The target is a carrier domain-containing protein, possibly a single domain of it.

Target sequence: MQTLEPTDINARLVAVLEQRFGEAARALPGDADLADALPGFDSLAALEYVNAVEAAFGIEVDFVGDDVRYQFSTLDRTTEYVRERVEDQAA

Starting nanobody, numbered sequentially along the chain: EVQLVESGGGLVQAGESLRLSCAASGSSISSYVAGWYRQPPGKQREGVAAILSDNDTIYAESVKGRFAISKANAKNTVYLQMNSLRPEDTAVYYCKVFRGREAYWGQGTQVTVSS

This is the structural model for those sequences.
Amino acid sequence: MQTLEPTDINARLVAVLEQRFGEAARALPGDADLADALPGFDSLAALEYVNAVEAAFGIEVDFVGDDVRYQFSTLDRTTEYVRERVEDQAA
Amino acid sequence: EVQLVESGGGLVQAGESLRLSCAASGSSISSYVAGWYRQPPGKQREGVAAILSDNDTIYAESVKGRFAISKANAKNTVYLQMNSLRPEDTAVYYCKVFRGREAYWGQGTQVTVSS
Repeated sequence: MQTLEPTDINARLVAVLEQRFGEAARALPGDADLADALPGFDSLAALEYVNAVEAAFGIEVDFVGDDVRYQFSTLDRTTEYVRERVEDQAA
Repeated sequence: EVQLVESGGGLVQAGESLRLSCAASGSSISSYVAGWYRQPPGKQREGVAAILSDNDTIYAESVKGRFAISKANAKNTVYLQMNSLRPEDTAVYYCKVFRGREAYWGQGTQVTVSS
């Protein structure tokens, strides 16, 4: 995985969410809390979202060292987390 | 590579209990997220419970207070204790472990709860 632009990351995250949540995932504001904005986005759905993001970007999420609940709570936070993790792997 | 084998499924009456086991081989699963998923007849697969690599646990709302996930690292095994079973818990139950791009599934075990 090479360097990705934030807008490219965001578009791929939306695609991940759309597979599970359909039209509700479209046009989400970047700062919208996913649990509030997406019906059925409970803790297990959030965990599946984390796994789908890991697969899509080839990253490993650190459940021990990172505040995963916070980092995956909005599209903007997930975008920044992914960007940082991809850059760390590339280094 | 991790191989997962589920056991403990079967036919039970509503209100009874079952304990599912997921024996892992190939590698230790201590650093993986481990979870139980189920596919009810005619429905999509859904998450039931997960135990994170830091040992926090997560449950679907429909099973909270009735199901308990655990693991025994010394046995490389994940468990699902299912109490107060209901007909709507009828499903094929799958074990999954994942870490990054690595995701492994078991073959599934049938649980049938008759009223």

All structures here, and all judgments of whether an edit strengthens, weakens or preserves binding, are computed rather than measured.

## Design 1: L52R

The starting nanobody is the first template, the best design so far on which edits are made. L52R replaces a CDR2 leucine that rests against target L47. The predicted effect is strongly unfavorable for binding. No reliable complex emerges, probably because a long, charged side chain suits this hydrophobic contact poorly.

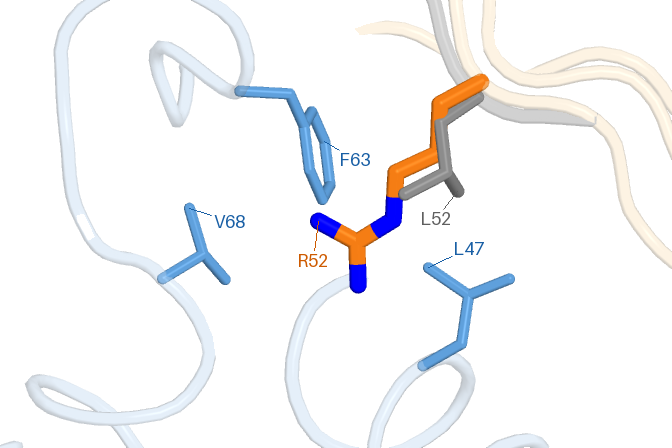
L52R laid onto the template's pose, with the old side chain gray, the new one orange and target L47, F63 and V68 blue. Dashes in these pictures mark polar contacts in a single prediction; the discussion ignores those that don't recur across predictions.

## Design 2: A34T

A34T alters a CDR1 alanine that has no steady contact with the target. In this variant, predicted recognition improves over the template. The threonine makes no steady contact either, so the contacts do not explain the gain. A34T is carried forward.

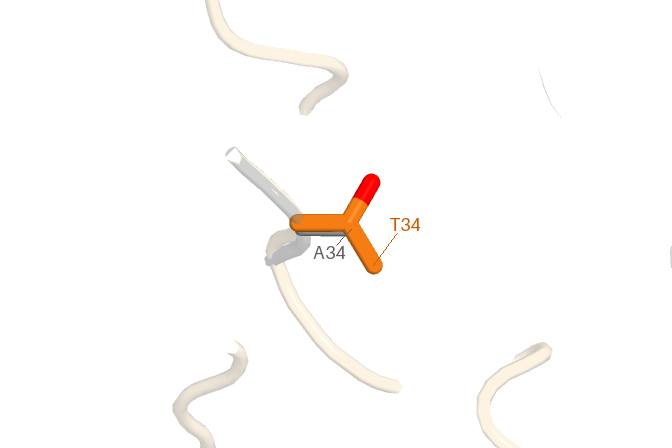
A34T, with no target residue near enough to draw.

## Design 3: V33A

V33A shortens a CDR1 valine lying against target L47 and F63. Versus the template, it is predicted to bind far worse. The binder has no dependable placement, suggesting that the valine's methyl groups are needed to cover this nonpolar patch.

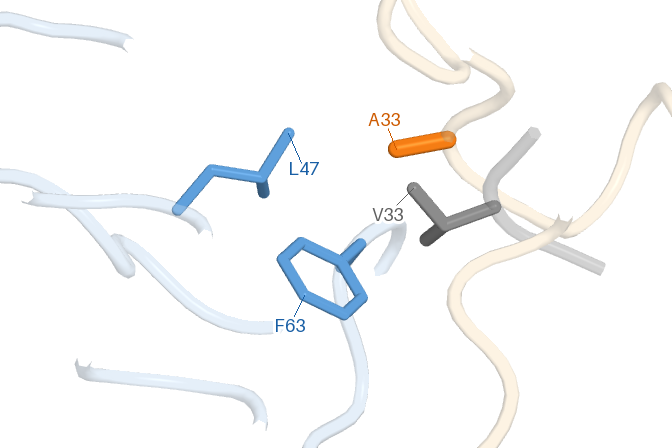
V33A beside target L47 and F63.

## Design 4: V33M and R99Y

V33M lengthens the same valine beside target L47 and F63, while R99Y replaces a CDR3 arginine touching target E60. The computed effect on binding is highly unfavorable. The complex is uncertain. Methionine may crowd the patch, or tyrosine may forfeit an attraction to the glutamate, but the two effects cannot be separated.

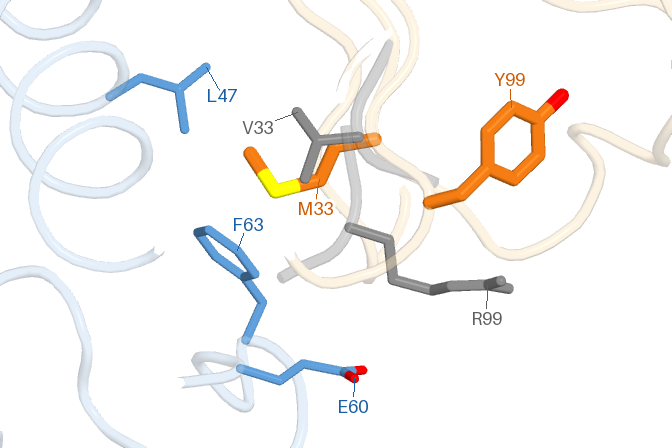
V33M and R99Y laid onto the template's pose, with target L47, E60 and F63.

## Design 5: V33A and F98Y

V33A again trims the contact with target L47 and F63, and F98Y adds a hydroxyl to a CDR3 ring that meets target L47, N51 and E54. Modelled recognition is much poorer than in the template. No convincing arrangement appears. Because V33A is so damaging alone, this says little about the tyrosine.

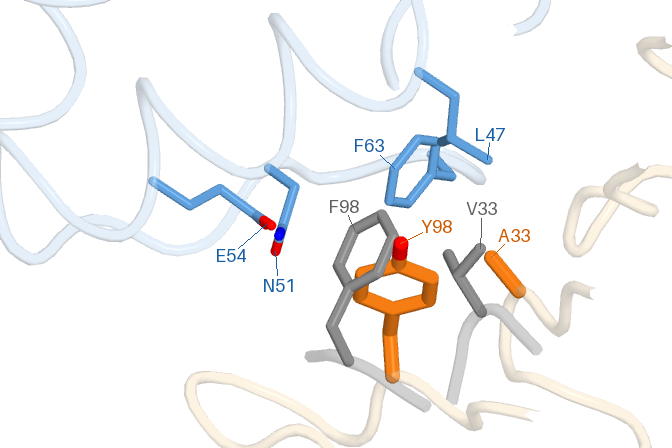
F98Y and V33A with target L47, N51, E54 and F63.

## Design 6: D56E

D56E extends a CDR2 aspartate that grazes target R69. Versus the template, it is expected to bind about equally well. The glutamate forms a salt bridge with R69, whose benefit may be offset by the cost of desolvating and ordering flexible side chains. The edit is not kept.

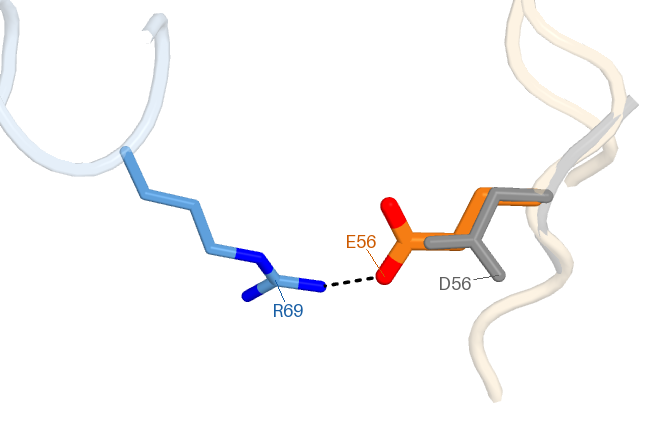
D56E beside target R69.

## Design 7: Y59F

Y59F removes the hydroxyl from a CDR2 tyrosine that brushes target L44. The predicted effect is roughly neutral for binding. Phenylalanine touches L44 just as lightly, so the hydroxyl seems to add little. The template retains its tyrosine.

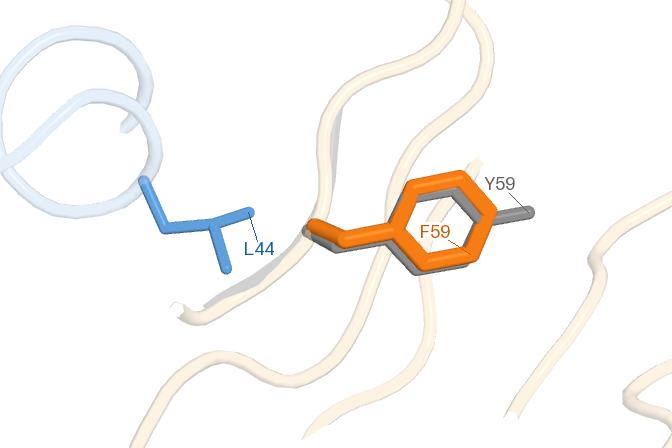
Y59F beside target L44.

## Design 8: I58M

I58M replaces a CDR2 isoleucine nestled against target S43, L44 and L47. In this variant, computed recognition is poorer than in the template. Methionine keeps only the S43 contact. Both side chains are hydrophobic, so the branched shape of isoleucine is probably what fits the target's leucines.

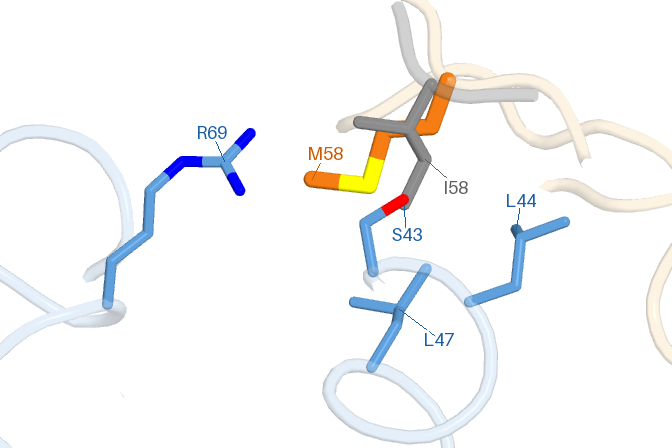
I58M with target S43, L44, L47 and R69.

## Design 9: A103N

A103N enlarges a CDR3 alanine that scarcely reaches target N51. Versus the template, it is predicted to bind better. The new asparagine hydrogen-bonds to N51, the likely source of the gain: amides both donate and accept hydrogen bonds, and so pair readily. A103N joins A34T in the template.

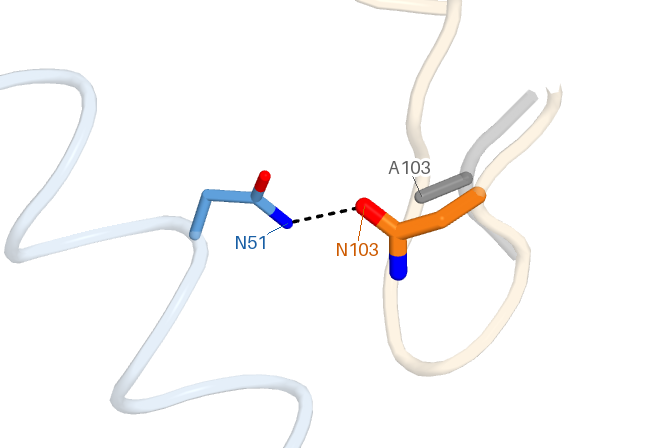
A103N beside target N51.

## Design 10: S53P and G100R

S53P replaces a CDR2 serine in faint contact with target F63 and V64. G100R replaces a CDR3 glycine whose backbone hydrogen-bonds to target E54. Their predicted effect is strongly unfavorable for binding.

The proline rests on target F63. The arginine keeps the backbone bond, adds a hydrogen bond to the backbone of target G58 and lies along target I59 and E60, while binder R99 loses its E60 contact. Displacing R99 may outweigh the new contacts, although neither edit is isolated.

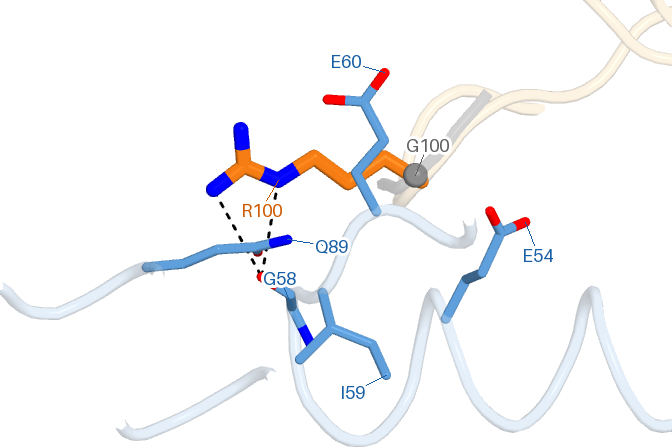
G100R with target E54, G58, I59, E60 and Q89.

## Design 11: S53R and Y59L

S53R and Y59L change two lightly engaged CDR2 residues, the serine near target F63 and V64 and the tyrosine near target L44. Predicted recognition falls below that of the template. The arginine forms a salt bridge with target E54, hydrogen-bonds to the backbone of target V61 and leans on F63, while the leucine has no steady contact. These contacts do not readily explain the decline, and either edit could be responsible.

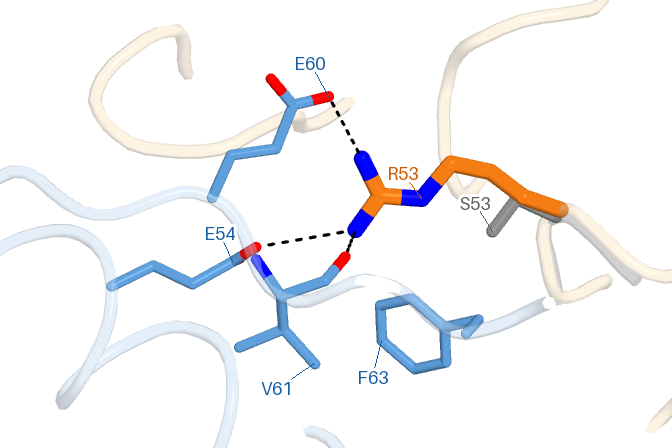
S53R with target E54, E60, V61 and F63.

## Design 12: G100S

G100S adds a small side chain to the CDR3 glycine bonded to target E54. Versus the template, it is expected to bind much worse. The backbone bond disappears, and the serine touches target E60 in place of binder R99. Glycine may permit a loop shape that other residues disturb.

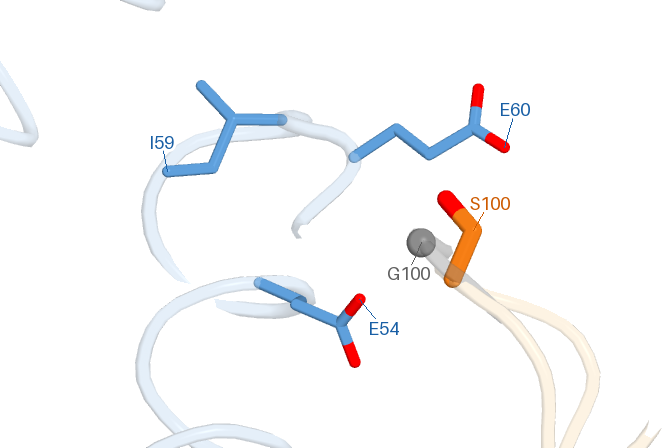
G100S with target E54, I59 and E60.

## Design 13: D56E

D56E returns on the current template, where the CDR2 aspartate already forms a salt bridge with target R69. The computed effect on binding is about neutral. Glutamate preserves the bridge, suggesting that either length serves, and the aspartate stays.

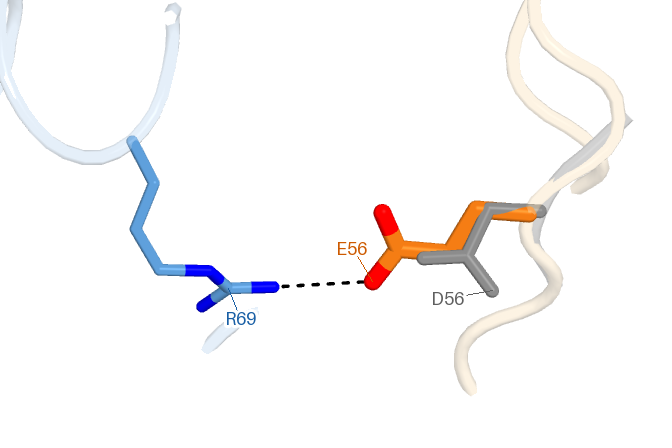
D56E with target R69.

## Design 14: F98Q

F98Q substitutes an amide for the CDR3 ring, which in this template lies against target L47 and N51. Modelled recognition is far poorer than in the template. No trustworthy complex results, probably because a flexible, polar glutamine cannot replace a broad nonpolar face against the target helix.

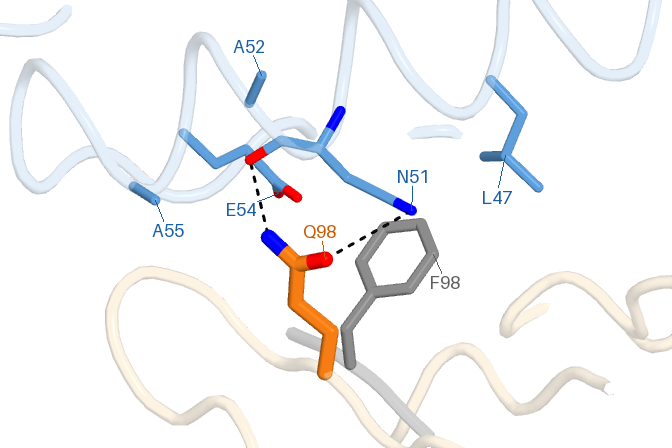
F98Q with target L47, N51, A52, E54 and A55.

## Design 15: G100N

G100N puts asparagine at the CDR3 glycine whose backbone bonds to target E54. Versus the template, it is predicted to bind far worse. The binder's placement is unresolved. Asparagine can often adopt glycine-like backbone angles, so the position may also need the absence of a side chain.

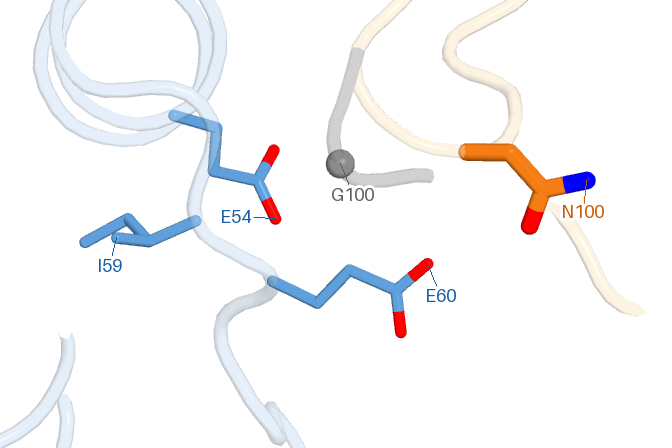
G100N with target E54, I59 and E60.

## Design 16: Y59K and F98L

Y59K places a charge where CDR2 brushes target L44, and F98L removes the CDR3 ring from target L47 and N51. The predicted effect is highly unfavorable for binding. No reliable contacts can be assigned. Losing the ring is a plausible cause, given F98Q, but the lysine may contribute.

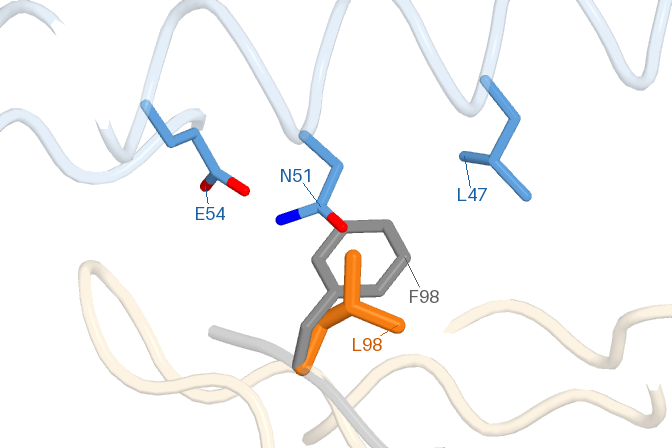
F98L laid onto the template's pose, with target L47, N51 and E54.

## Design 17: G100R and R101Y

G100R and R101Y alter neighbors in CDR3, the glycine bonded to target E54 and the arginine resting on target G58. Computed recognition is much poorer than in the template. The complex is poorly defined. This agrees with the other glycine replacements, though the tyrosine's share is unknown.

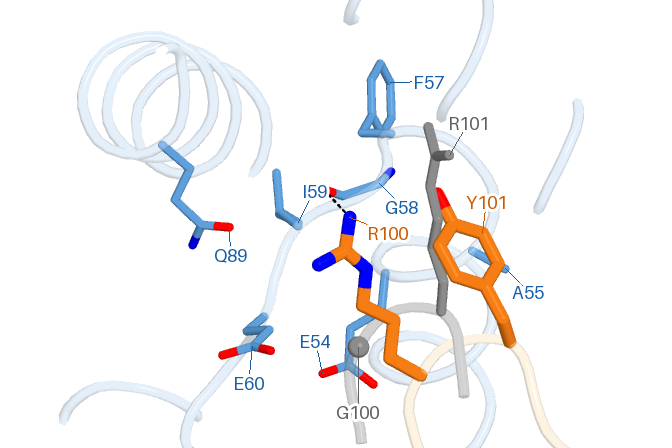
R101Y and G100R with target residues including E54, A55, G58 and E60.

## Design 18: S53P and D54N

S53P and D54N change adjacent CDR2 residues at target F63 and V64, which the serine grazes and the aspartate lies against. Versus the template, the pair is predicted to bind better.

The proline settles on F63, and the asparagine retains the aspartate's contacts while hydrogen-bonding to the F63 backbone. Elsewhere, binder framework Y37 loses contact with target E48, and binder E102 approaches the like-charged target E60. Proline may steady the loop, while asparagine offers a hydrogen-bond donor that aspartate lacks. Neither can be credited alone, and both enter the template.

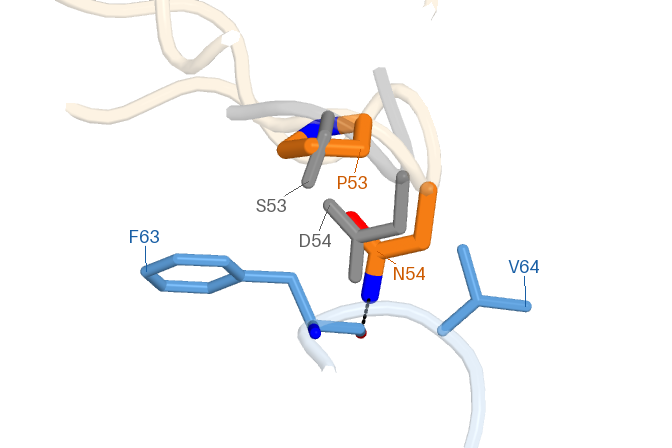
D54N and S53P with target F63 and V64.

## Design 19: N103R

N103R replaces the CDR3 asparagine that hydrogen-bonds to target N51. The predicted effect is unfavorable for binding. Arginine only skims target N51, A52 and A55. Target E48 gains a hydrogen bond and packing from binder Y37 and a salt bridge from binder K96, but binder F98 and R101 lose their packing against target E54 and A55, respectively. The gains apparently fail to repay the lost amide pairing and CDR3 fit.

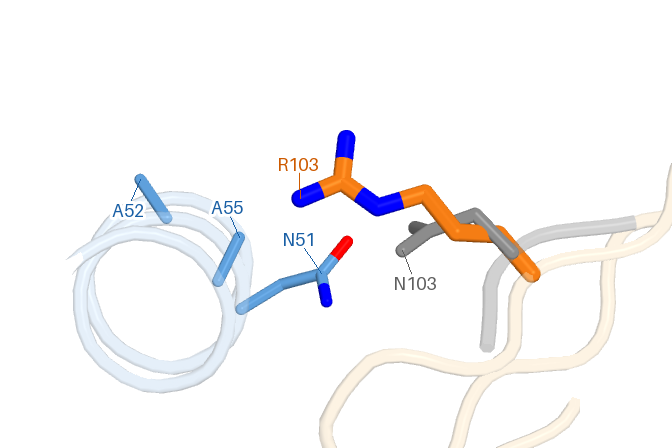
N103R with target N51, A52 and A55.

## What the target favors

The best design overall is design 18, carrying A34T, S53P, D54N and A103N. It is predicted to bind far better than the starting nanobody, with moderate confidence in the modelled interface.

Final sequence: EVQLVESGGGLVQAGESLRLSCAASGSSISSYVTGWYRQPPGKQREGVAAILPNNDTIYAESVKGRFAISKANAKNTVYLQMNSLRPEDTAVYYCKVFRGRENYWGQGTQVTVSS

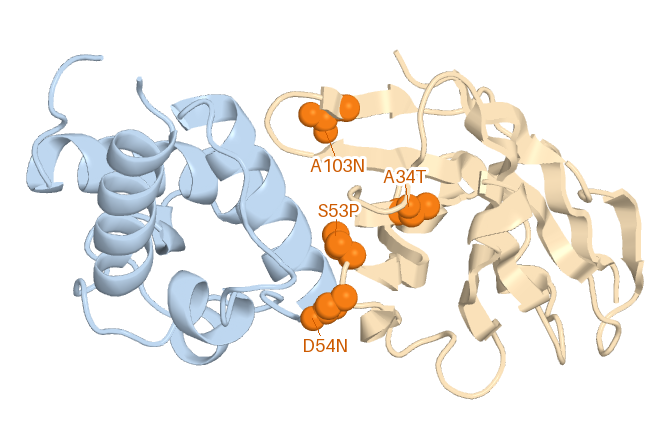
The final complex, with the target pale blue, the binder pale orange and side chains that differ from the start as orange spheres.

The predictions favor a closely fitted hydrophobic surface over target L44, L47 and F63. The binder supplies it with valine at 33, leucine at 52, branched isoleucine at 58 and an aromatic ring at 98.

Around this center they favor short, well-placed polar groups. Binder N103 joins K96 in hydrogen bonding to target N51, and binder N54, together with P53, engages the target loop at F63 and V64. Glycine is preferred at binder position 100, where its backbone bonds to target E54 and the flanking arginines reach target A55, G58 and E60. Threonine is favored at binder position 34 without an evident contact, while 56 and 59 tolerate conservative edits.

The predictions disfavor shrinking binder V33, charging L52, unbranching I58, making F98 polar, giving G100 a side chain or replacing N103 with arginine. They favor preserving the existing fit over adding salt bridges, since no design that gains one improves on its template.